Side-chain changes in a minibinder against pyridoxamine 5'-phosphate oxidase

The surface this binder covers on pyridoxamine 5'-phosphate oxidase from Nitrososphaerota has two adjoining parts: a helical region that mixes nonpolar and polar side chains, and a patch of strands bordered by loops. The binder, a 94-residue miniprotein, meets it mainly with its second and third helices.

Target sequence: MKILDASEPEFGGPMTEEEVRDFLINSNKNIHISTLDEKGEPNIHPTWYYFDDRNEKIYIESGRESRKTQNLRRNNKIYFCIDDDRIPYKGVRGKGTVRISDDVDYNLPTIEKIVVKYLGSVEHPMSHTIISKIRGGDAILLEITPKFYATWDHSKVKR

Starting binder: GLSPGNRAQARRLLARIEAFEERHKPALGRDIAEQFFKLVREFRADPARLRAFLEFAEVAAQYLSNGGDVPPDSPLKRDLDALVADLREAVRAS

Modelled complex:
């Protein structure tokens, strides 16, 4: 994992690789992803995510015919941001590329991790809805391969 | 147990939910519409299920808005936000 410093010059500091993993695994915040539309103009989409520590990829559920899926079929480049907006601020942003997966058997275990992370259970009524969309082919999985993380953690003391 | 006034309110709220679902069924999509129908049936059988309905409606409103596919000025978004507001009020009053 490639880590860059996006902290303020006067205070805070970058995350270590271990801290980035912990943040990606444990944060209940939205991921904000940016895609380019057919005119090359940016779109931004706040949504849920799962970070797989084993392969270091970020996964997002998306409607098969959603604007963000259409944009990523055309141009698979993505920018993302996950931040904690409570003081002291911390977060990550970065670039990546996206693989679109419509393989239901491949997608379902990751979708279950997403819904457990944000809804607490696969038995939540909205969990049933999202899983059903994946099984029926109305939703797909976006697999982000990050190129780098530019990080900040304002709780860190600079000398 | 519900009082007569609370049952009348529950019936009015149920009628509003059913009208919302009928009006917006195509835009909700199959899976969300099916879950609304299930939760409506549960609420009709047991008005204490109002909180469960509210919780789903709130998450569904956020899910449909995220990703940019439901415009903020669409009839679906406007009516769903109004429904969520009514459900919140009903929960607060219960």
């Amino acid at each position: 994992m490639k880590i860059l410093d996006a902290s303020e010059p006067e205070f805070g500091g970058p995350m270590t690789e271990e801290e980035v993993r912990d943040f990606l695994i444990n944060s209940n915040k939205n991921i904000h992803i940016s895609t380019l539309d057919e005119k090359g103009e940016p779109n931004i989409h706040p949504t849920w995510y799962y970070f797989d520590d084993r392969n270091e990829k970020i996964y997002i559920e998306s409607g098969r015919e959603s604007r963000k899926t259409q944009n990523l079929r055309r141009n698979n480049k993505i920018y993302f941001c996950i931040d904690d907006d409570r003081i002291p601020y911390k977060g990550v942003r970065g670039k990546g590329t996206v693989r679109i997966s419509d393989d239901v058997d491949y997608n379902l275990p990751t979708i279950e991790k997403i819904v457990v992370k944000y809804l607490g259970s696969v038995e939540h009524p909205m969990s049933h809805t999202i899983i059903s969309k994946i099984r029926g082919g109305d939703a797909i999985l976006l697999e982000i391969t990050p190129k780098f993380y530019a990080t900040w953690d304002h709780s860190k003391v600079k000398r | 147990g519900l009082s007569p006034g609370n049952r009348a309110q529950a019936r009015r709220l149920l009628a509003r939910i059913e009208a919302f679902e009928e009006r917006h069924k195509p835009a909700l999509g199959r899976d969300i519409a099916e879950q609304f129908f299930k939760l409506v049936r549960e609420f009709r059988a047991d008005p204490a299920r109002l909180r469960a309905f509210l919780e789903f409606a709130e998450v569904a409103a956020q899910y449909l808005s995220n990703g940019g596919d439901v415009p903020p000025d669409s009839p679906l978004k406007r009516d769903l936000d109004a429904l969520v507001a009514d459900l919140r009020e009903a929960v607060r009053a219960s």

All structures and outcomes here are computed from models of the interface, and none is measured. Each round changes one binder residue in the current lead, meaning the best design so far, and is judged against that lead.

Round 1, G67D, is predicted to be harmless, with no real gain either. G67 sits at the end of the binder's third helix and makes a backbone hydrogen bond to target H45. Aspartate trades this for a backbone hydrogen bond and a salt bridge to target K68. Pairing charges costs some of their hydration, which may be why the exchange comes out even. The starting design remains the lead.

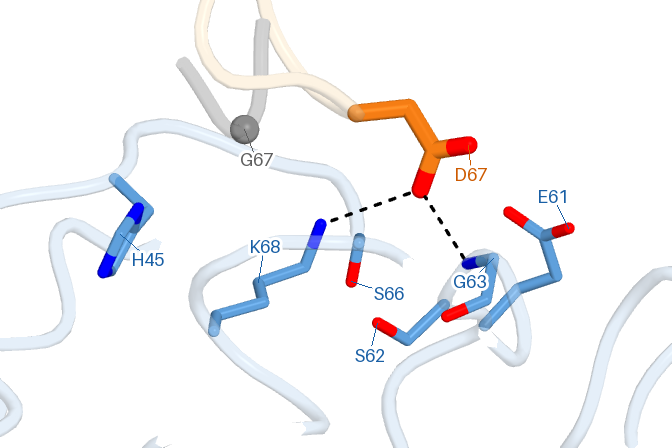
G67D near target H45, S66 and K68, with the old side chain in gray, the new one in orange and target residues in blue. Only one of the repeated predictions is pictured each time, with dashes for its possible hydrogen bonds; the text counts only contacts that most of the models share.

In round 2, R30H also comes out as harmless in the prediction. The arginine, on the second helix, forms a salt bridge with target D138, while the histidine variant cannot be placed reliably. Its contacts therefore offer no explanation, though the result suggests the bridge is dispensable. R30 stays.

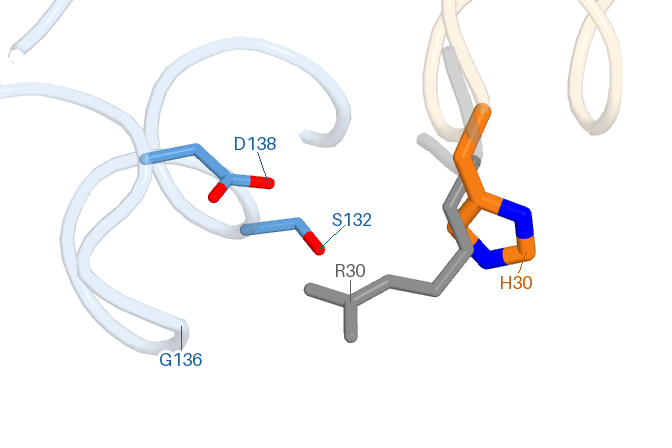
R30H beside target S132, G136 and D138.

Round 3 tries G67F, which is predicted to be very helpful. Where glycine offered only its backbone bond to target H45, phenylalanine lies against target N30, P46, T47 and W48, and its backbone bonds to target K68. Aspartate made that same backbone bond without benefit, so the gain probably comes from the ring. Proline and tryptophan both present good surfaces for an aromatic partner. G67F is carried forward.

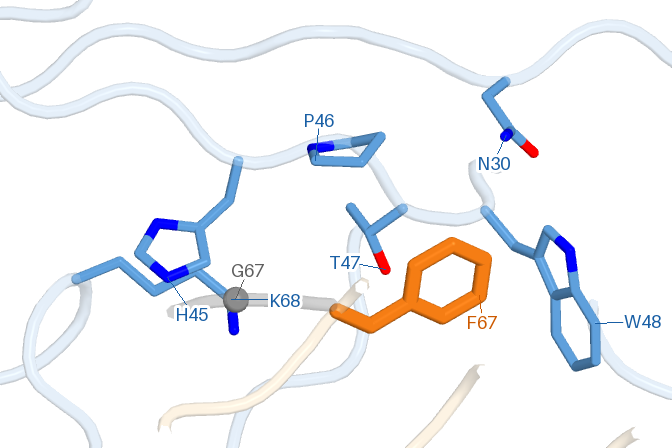
G67F with target N30, H45, P46, T47, W48 and K68.

I32L, in round 4, is predicted to be harmful. On the second helix, isoleucine rests against target K133, whereas leucine meets target M126 and T129. Elsewhere, binder V59 gains contact with target H124, but binder Y63 loses its own with K133. Lysine's long hydrocarbon stem is a useful packing surface, and giving it up at two positions may outweigh the additions. The lead keeps I32.

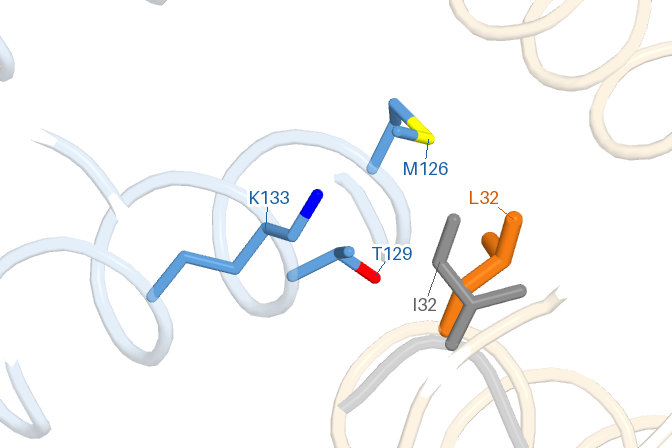
I32L among target M126, T129 and K133.

Round 5 brings F67N, and the predicted effect is very harmful. Phenylalanine covered the target patch around P46 and W48, but with asparagine the model settles on no dependable arrangement. A small polar amide is presumably a poor substitute for a broad nonpolar ring, although there are no new contacts to check this against. F67 is retained.

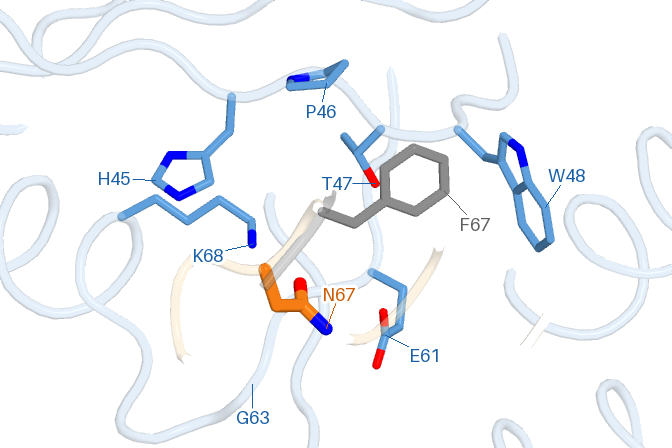
F67N laid onto the earlier design's pose, near target P46, T47, W48 and K68.

G68S is the change in round 6, and it too is predicted to be very harmful. This loop glycine, just past the third helix, only grazes target H45, while serine makes a backbone hydrogen bond to it. An added bond does not explain the loss. One possibility is that the turn needs backbone angles that glycine adopts more easily than other residues. The change is dropped.

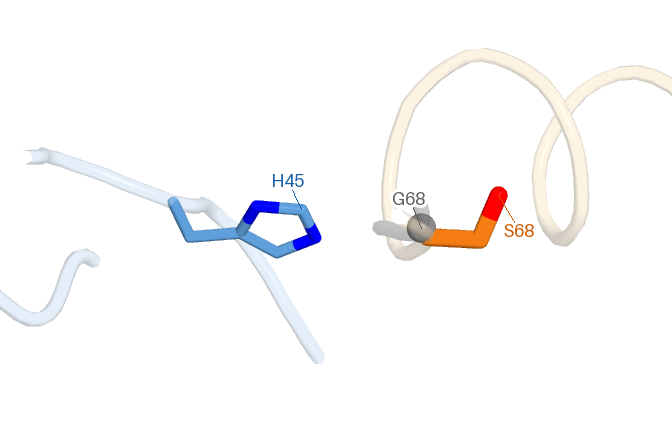
G68S next to target H45.

For round 7, I32F, the prediction is a harmful one. The ring contacts target M126 in place of isoleucine's K133, and binder F67 loses its backbone bond to target K68. As with leucine, moving toward M126 does not pay, and the bulkier side chain may shift the binder enough to disturb another part of the interface. The lead is unchanged.

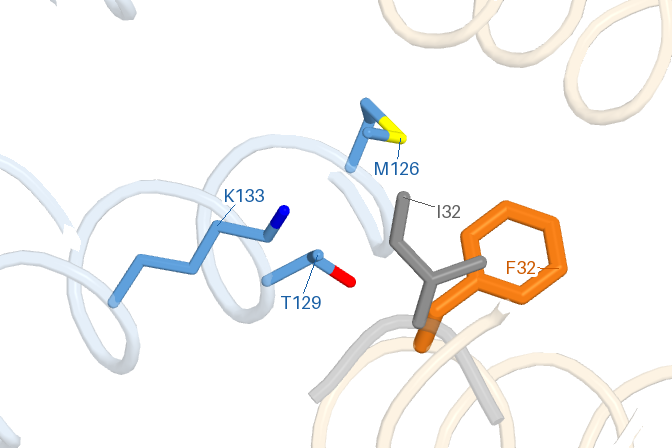
I32F with target M126, T129 and K133.

Round 8, D31S, is predicted to be harmful. Aspartate on the second helix hydrogen bonds to target S132 and sits against S132 and K133, despite the nearby negative charge of target D138. Serine touches target T129 and K133 but leaves S132, and binder I32 also loses K133. Removing the like charge apparently does not make up for the shorter reach, so D31 stays.

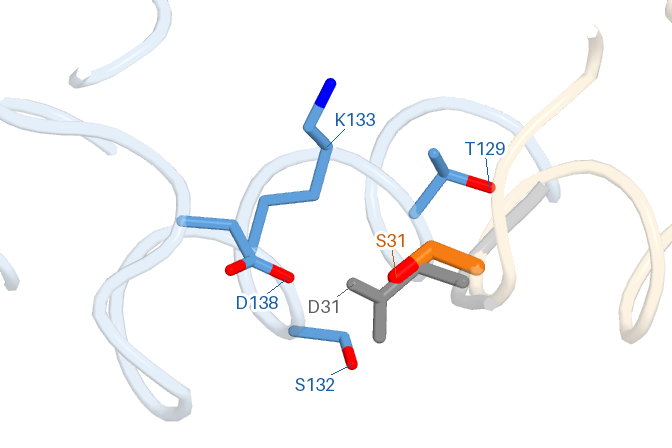
D31S alongside target T129, S132, K133 and D138.

In round 9, L39Q is predicted to be helpful. Both side chains lean on target P125 from the second helix, so the visible differences lie with the neighbours: binder Q35 gains a hydrogen bond to the P125 backbone, while binder I32 loses contact with target K133. Glutamine may preserve the packing while helping Q35, one helical turn away, settle into position. The current lead now carries G67F+L39Q.

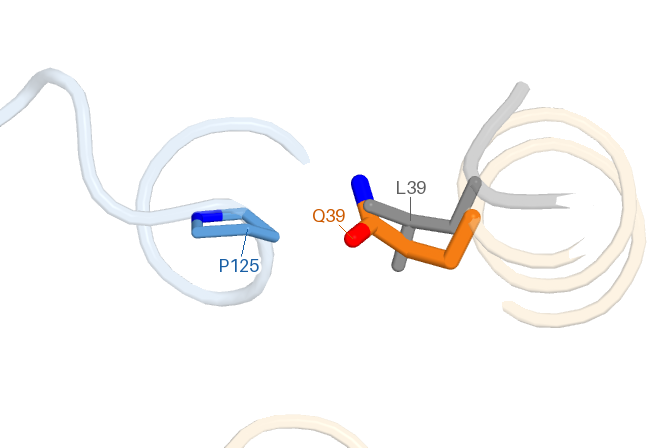
L39Q beside target P125.

Round 10 tests D31L, a change predicted to be harmless but no improvement. Leucine gives up the hydrogen bond to target S132 and removes the like charge near target D138, yet still covers S132 and K133. Binder I32 also picks up target M126. Set beside serine, this suggests that filling the space matters more here than charge. The lead keeps its aspartate.

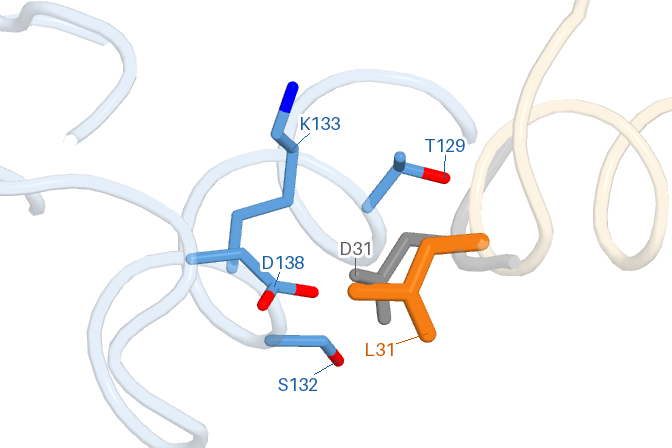
D31L with target T129, S132, K133 and D138.

With D31G in round 11, the modelled effect is very harmful. Glycine loses aspartate's contacts with target S132 and K133 and merely brushes T129. Binder Y63 gains a hydrogen bond to K133, but binder Q35 loses its bond to target P125. The trend fits a need for some bulk at position 31, and glycine may also destabilize the helix. It is not kept.

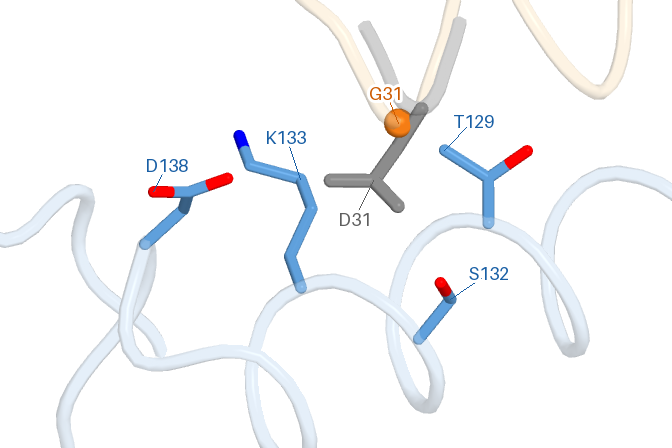
D31G near target T129, S132, K133 and D138.

Round 12, F67W, is predicted to be very harmful. Tryptophan keeps none of phenylalanine's contacts with target N30, P46, T47, W48 or K68, and only skims target S66. Being aromatic is evidently not enough, and the fused ring is probably too large for the site. F67 stays.

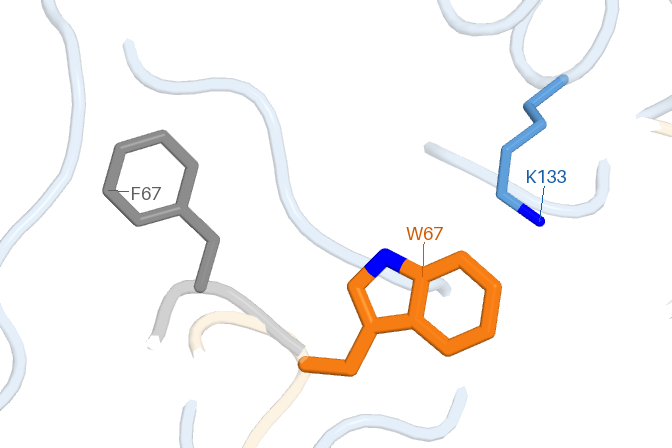
F67W with target K133, the old binder laid onto the new pose.

The prediction for Q35M, in round 13, is likewise very harmful. In the lead, this second-helix glutamine lies against target P125 and hydrogen bonds to its backbone. Methionine is similar in length but has no side-chain donor for that bond. This is a plausible cause, though the variant's placement is too uncertain to confirm it. Q35 is retained.

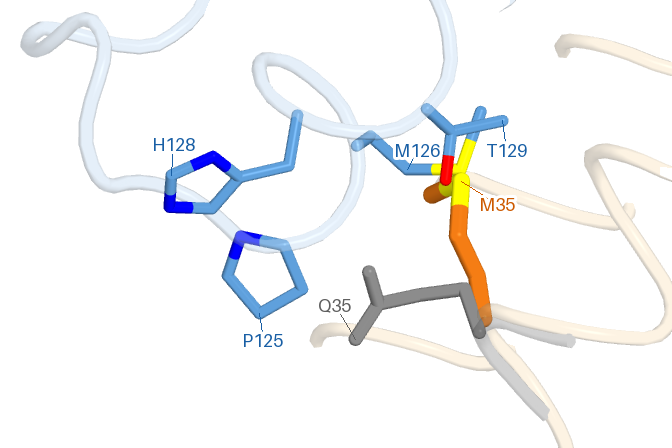
Q35M laid onto the earlier design's pose, with target P125, M126, H128 and T129.

Round 14 makes the change F67L, which is predicted to be very harmful. Leucine keeps the backbone bond to target K68 but loses the ring's packing. Binder N66 gains a backbone bond to target H45 and contact with T47, while binder D69 loses its bond to the backbone of target R67. Hydrophobicity alone seems insufficient, which points to phenylalanine's particular size and flat shape. The lead stands.

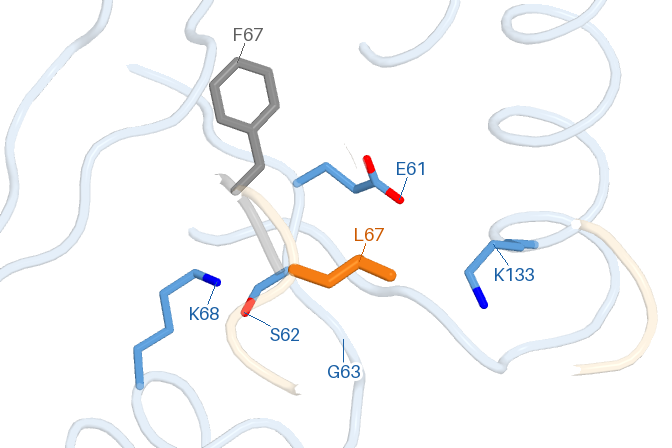
F67L near target E61, K68 and K133, the old binder laid onto the new pose.

In round 15, E55N is predicted to be helpful. Glutamate and asparagine at this third-helix position both hydrogen bond to target H124, so the contacts do not account for the gain. A shorter side chain might make the same bond while giving up less freedom of motion. E55N joins the current lead.

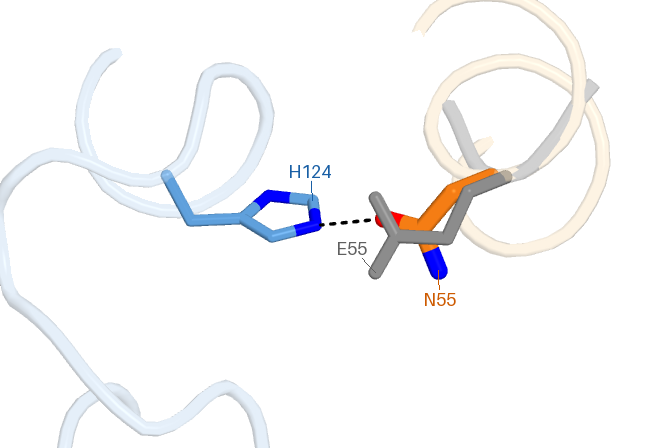
E55N next to target H124.

Round 16 tries I32L on this newer lead, and again it is predicted to be harmful. Here isoleucine has only a glancing contact with target T129, while leucine presses against M126 and T129. However, binder Q35 loses its bond to target P125, and binder F67 comes away from target N30 and P46. Closer local packing seems to cost more valuable contacts elsewhere, and I32 stays.

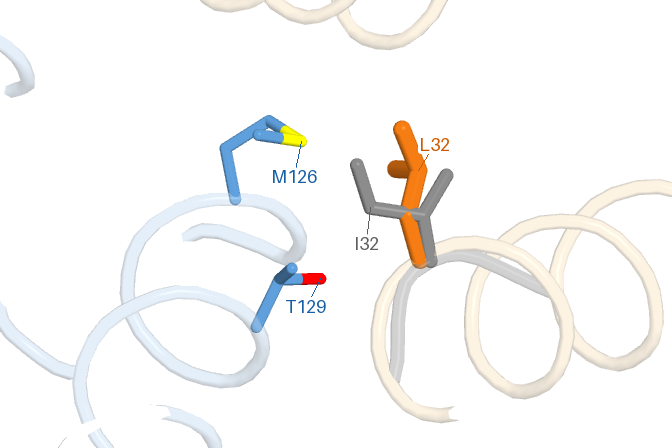
I32L beside target M126 and T129.

N55D, in round 17, is predicted to be harmless, leaving things about level. Aspartate keeps asparagine's hydrogen bond to target H124. Since it restores the negative charge without a clear penalty, the advantage over glutamate probably reflects length more than charge. The lead keeps N55.

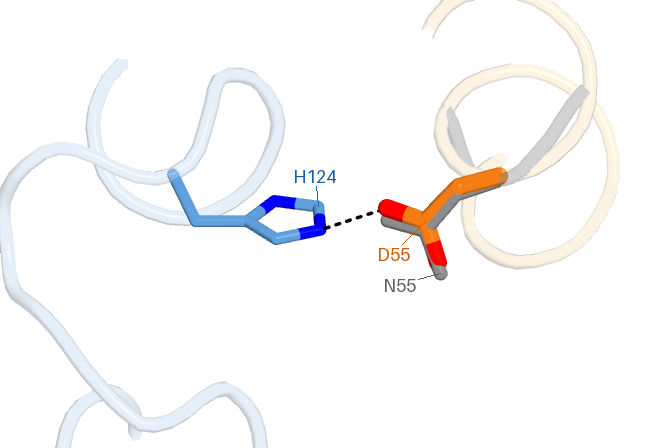
N55D with target H124.

The best design overall is G67F+L39Q+E55N. It is predicted to be far better than the start, and its interface is modelled with confidence.

Final binder: GLSPGNRAQARRLLARIEAFEERHKPALGRDIAEQFFKQVREFRADPARLRAFLNFAEVAAQYLSNFGDVPPDSPLKRDLDALVADLREAVRAS

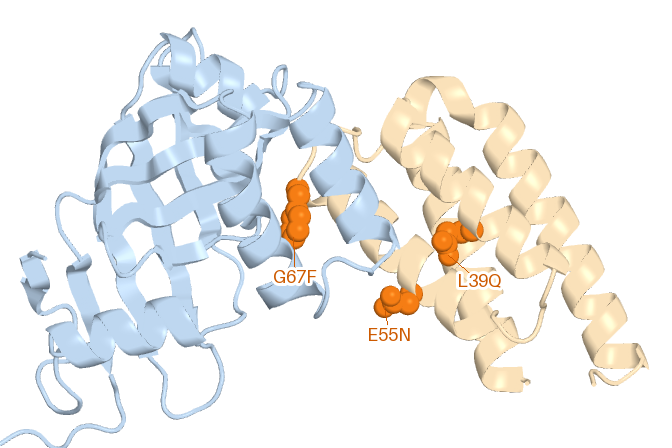
The whole final complex, with the target in pale blue, the binder in pale orange and side chains that differ from the start as orange spheres.

For this target, the predictions favor phenylalanine at binder position 67, spread over target N30, P46, T47 and W48, with glycine following it. Around target H124 and P125 they favor polar side chains of suitable reach: glutamine at 35 to bond to the backbone, glutamine at 39 beside it, and a short hydrogen-bonding residue, asparagine or aspartate, at 55. Position 31 does best with enough bulk to cover target S132 and K133, which either aspartate or leucine supplies.

Binder F56, V59 and Y63 provide nonpolar packing around target M126, with Y63 also bonding to target E61, and binder D69 meets target S66 and R67. These positions are never varied, so their importance is inferred from contacts alone. The predictions argue against replacing F67 with a smaller or larger residue, putting serine at 68, shrinking position 31, swapping the amide at 35 for methionine, or exchanging I32 for leucine or phenylalanine, whose new contacts come with losses elsewhere in the interface.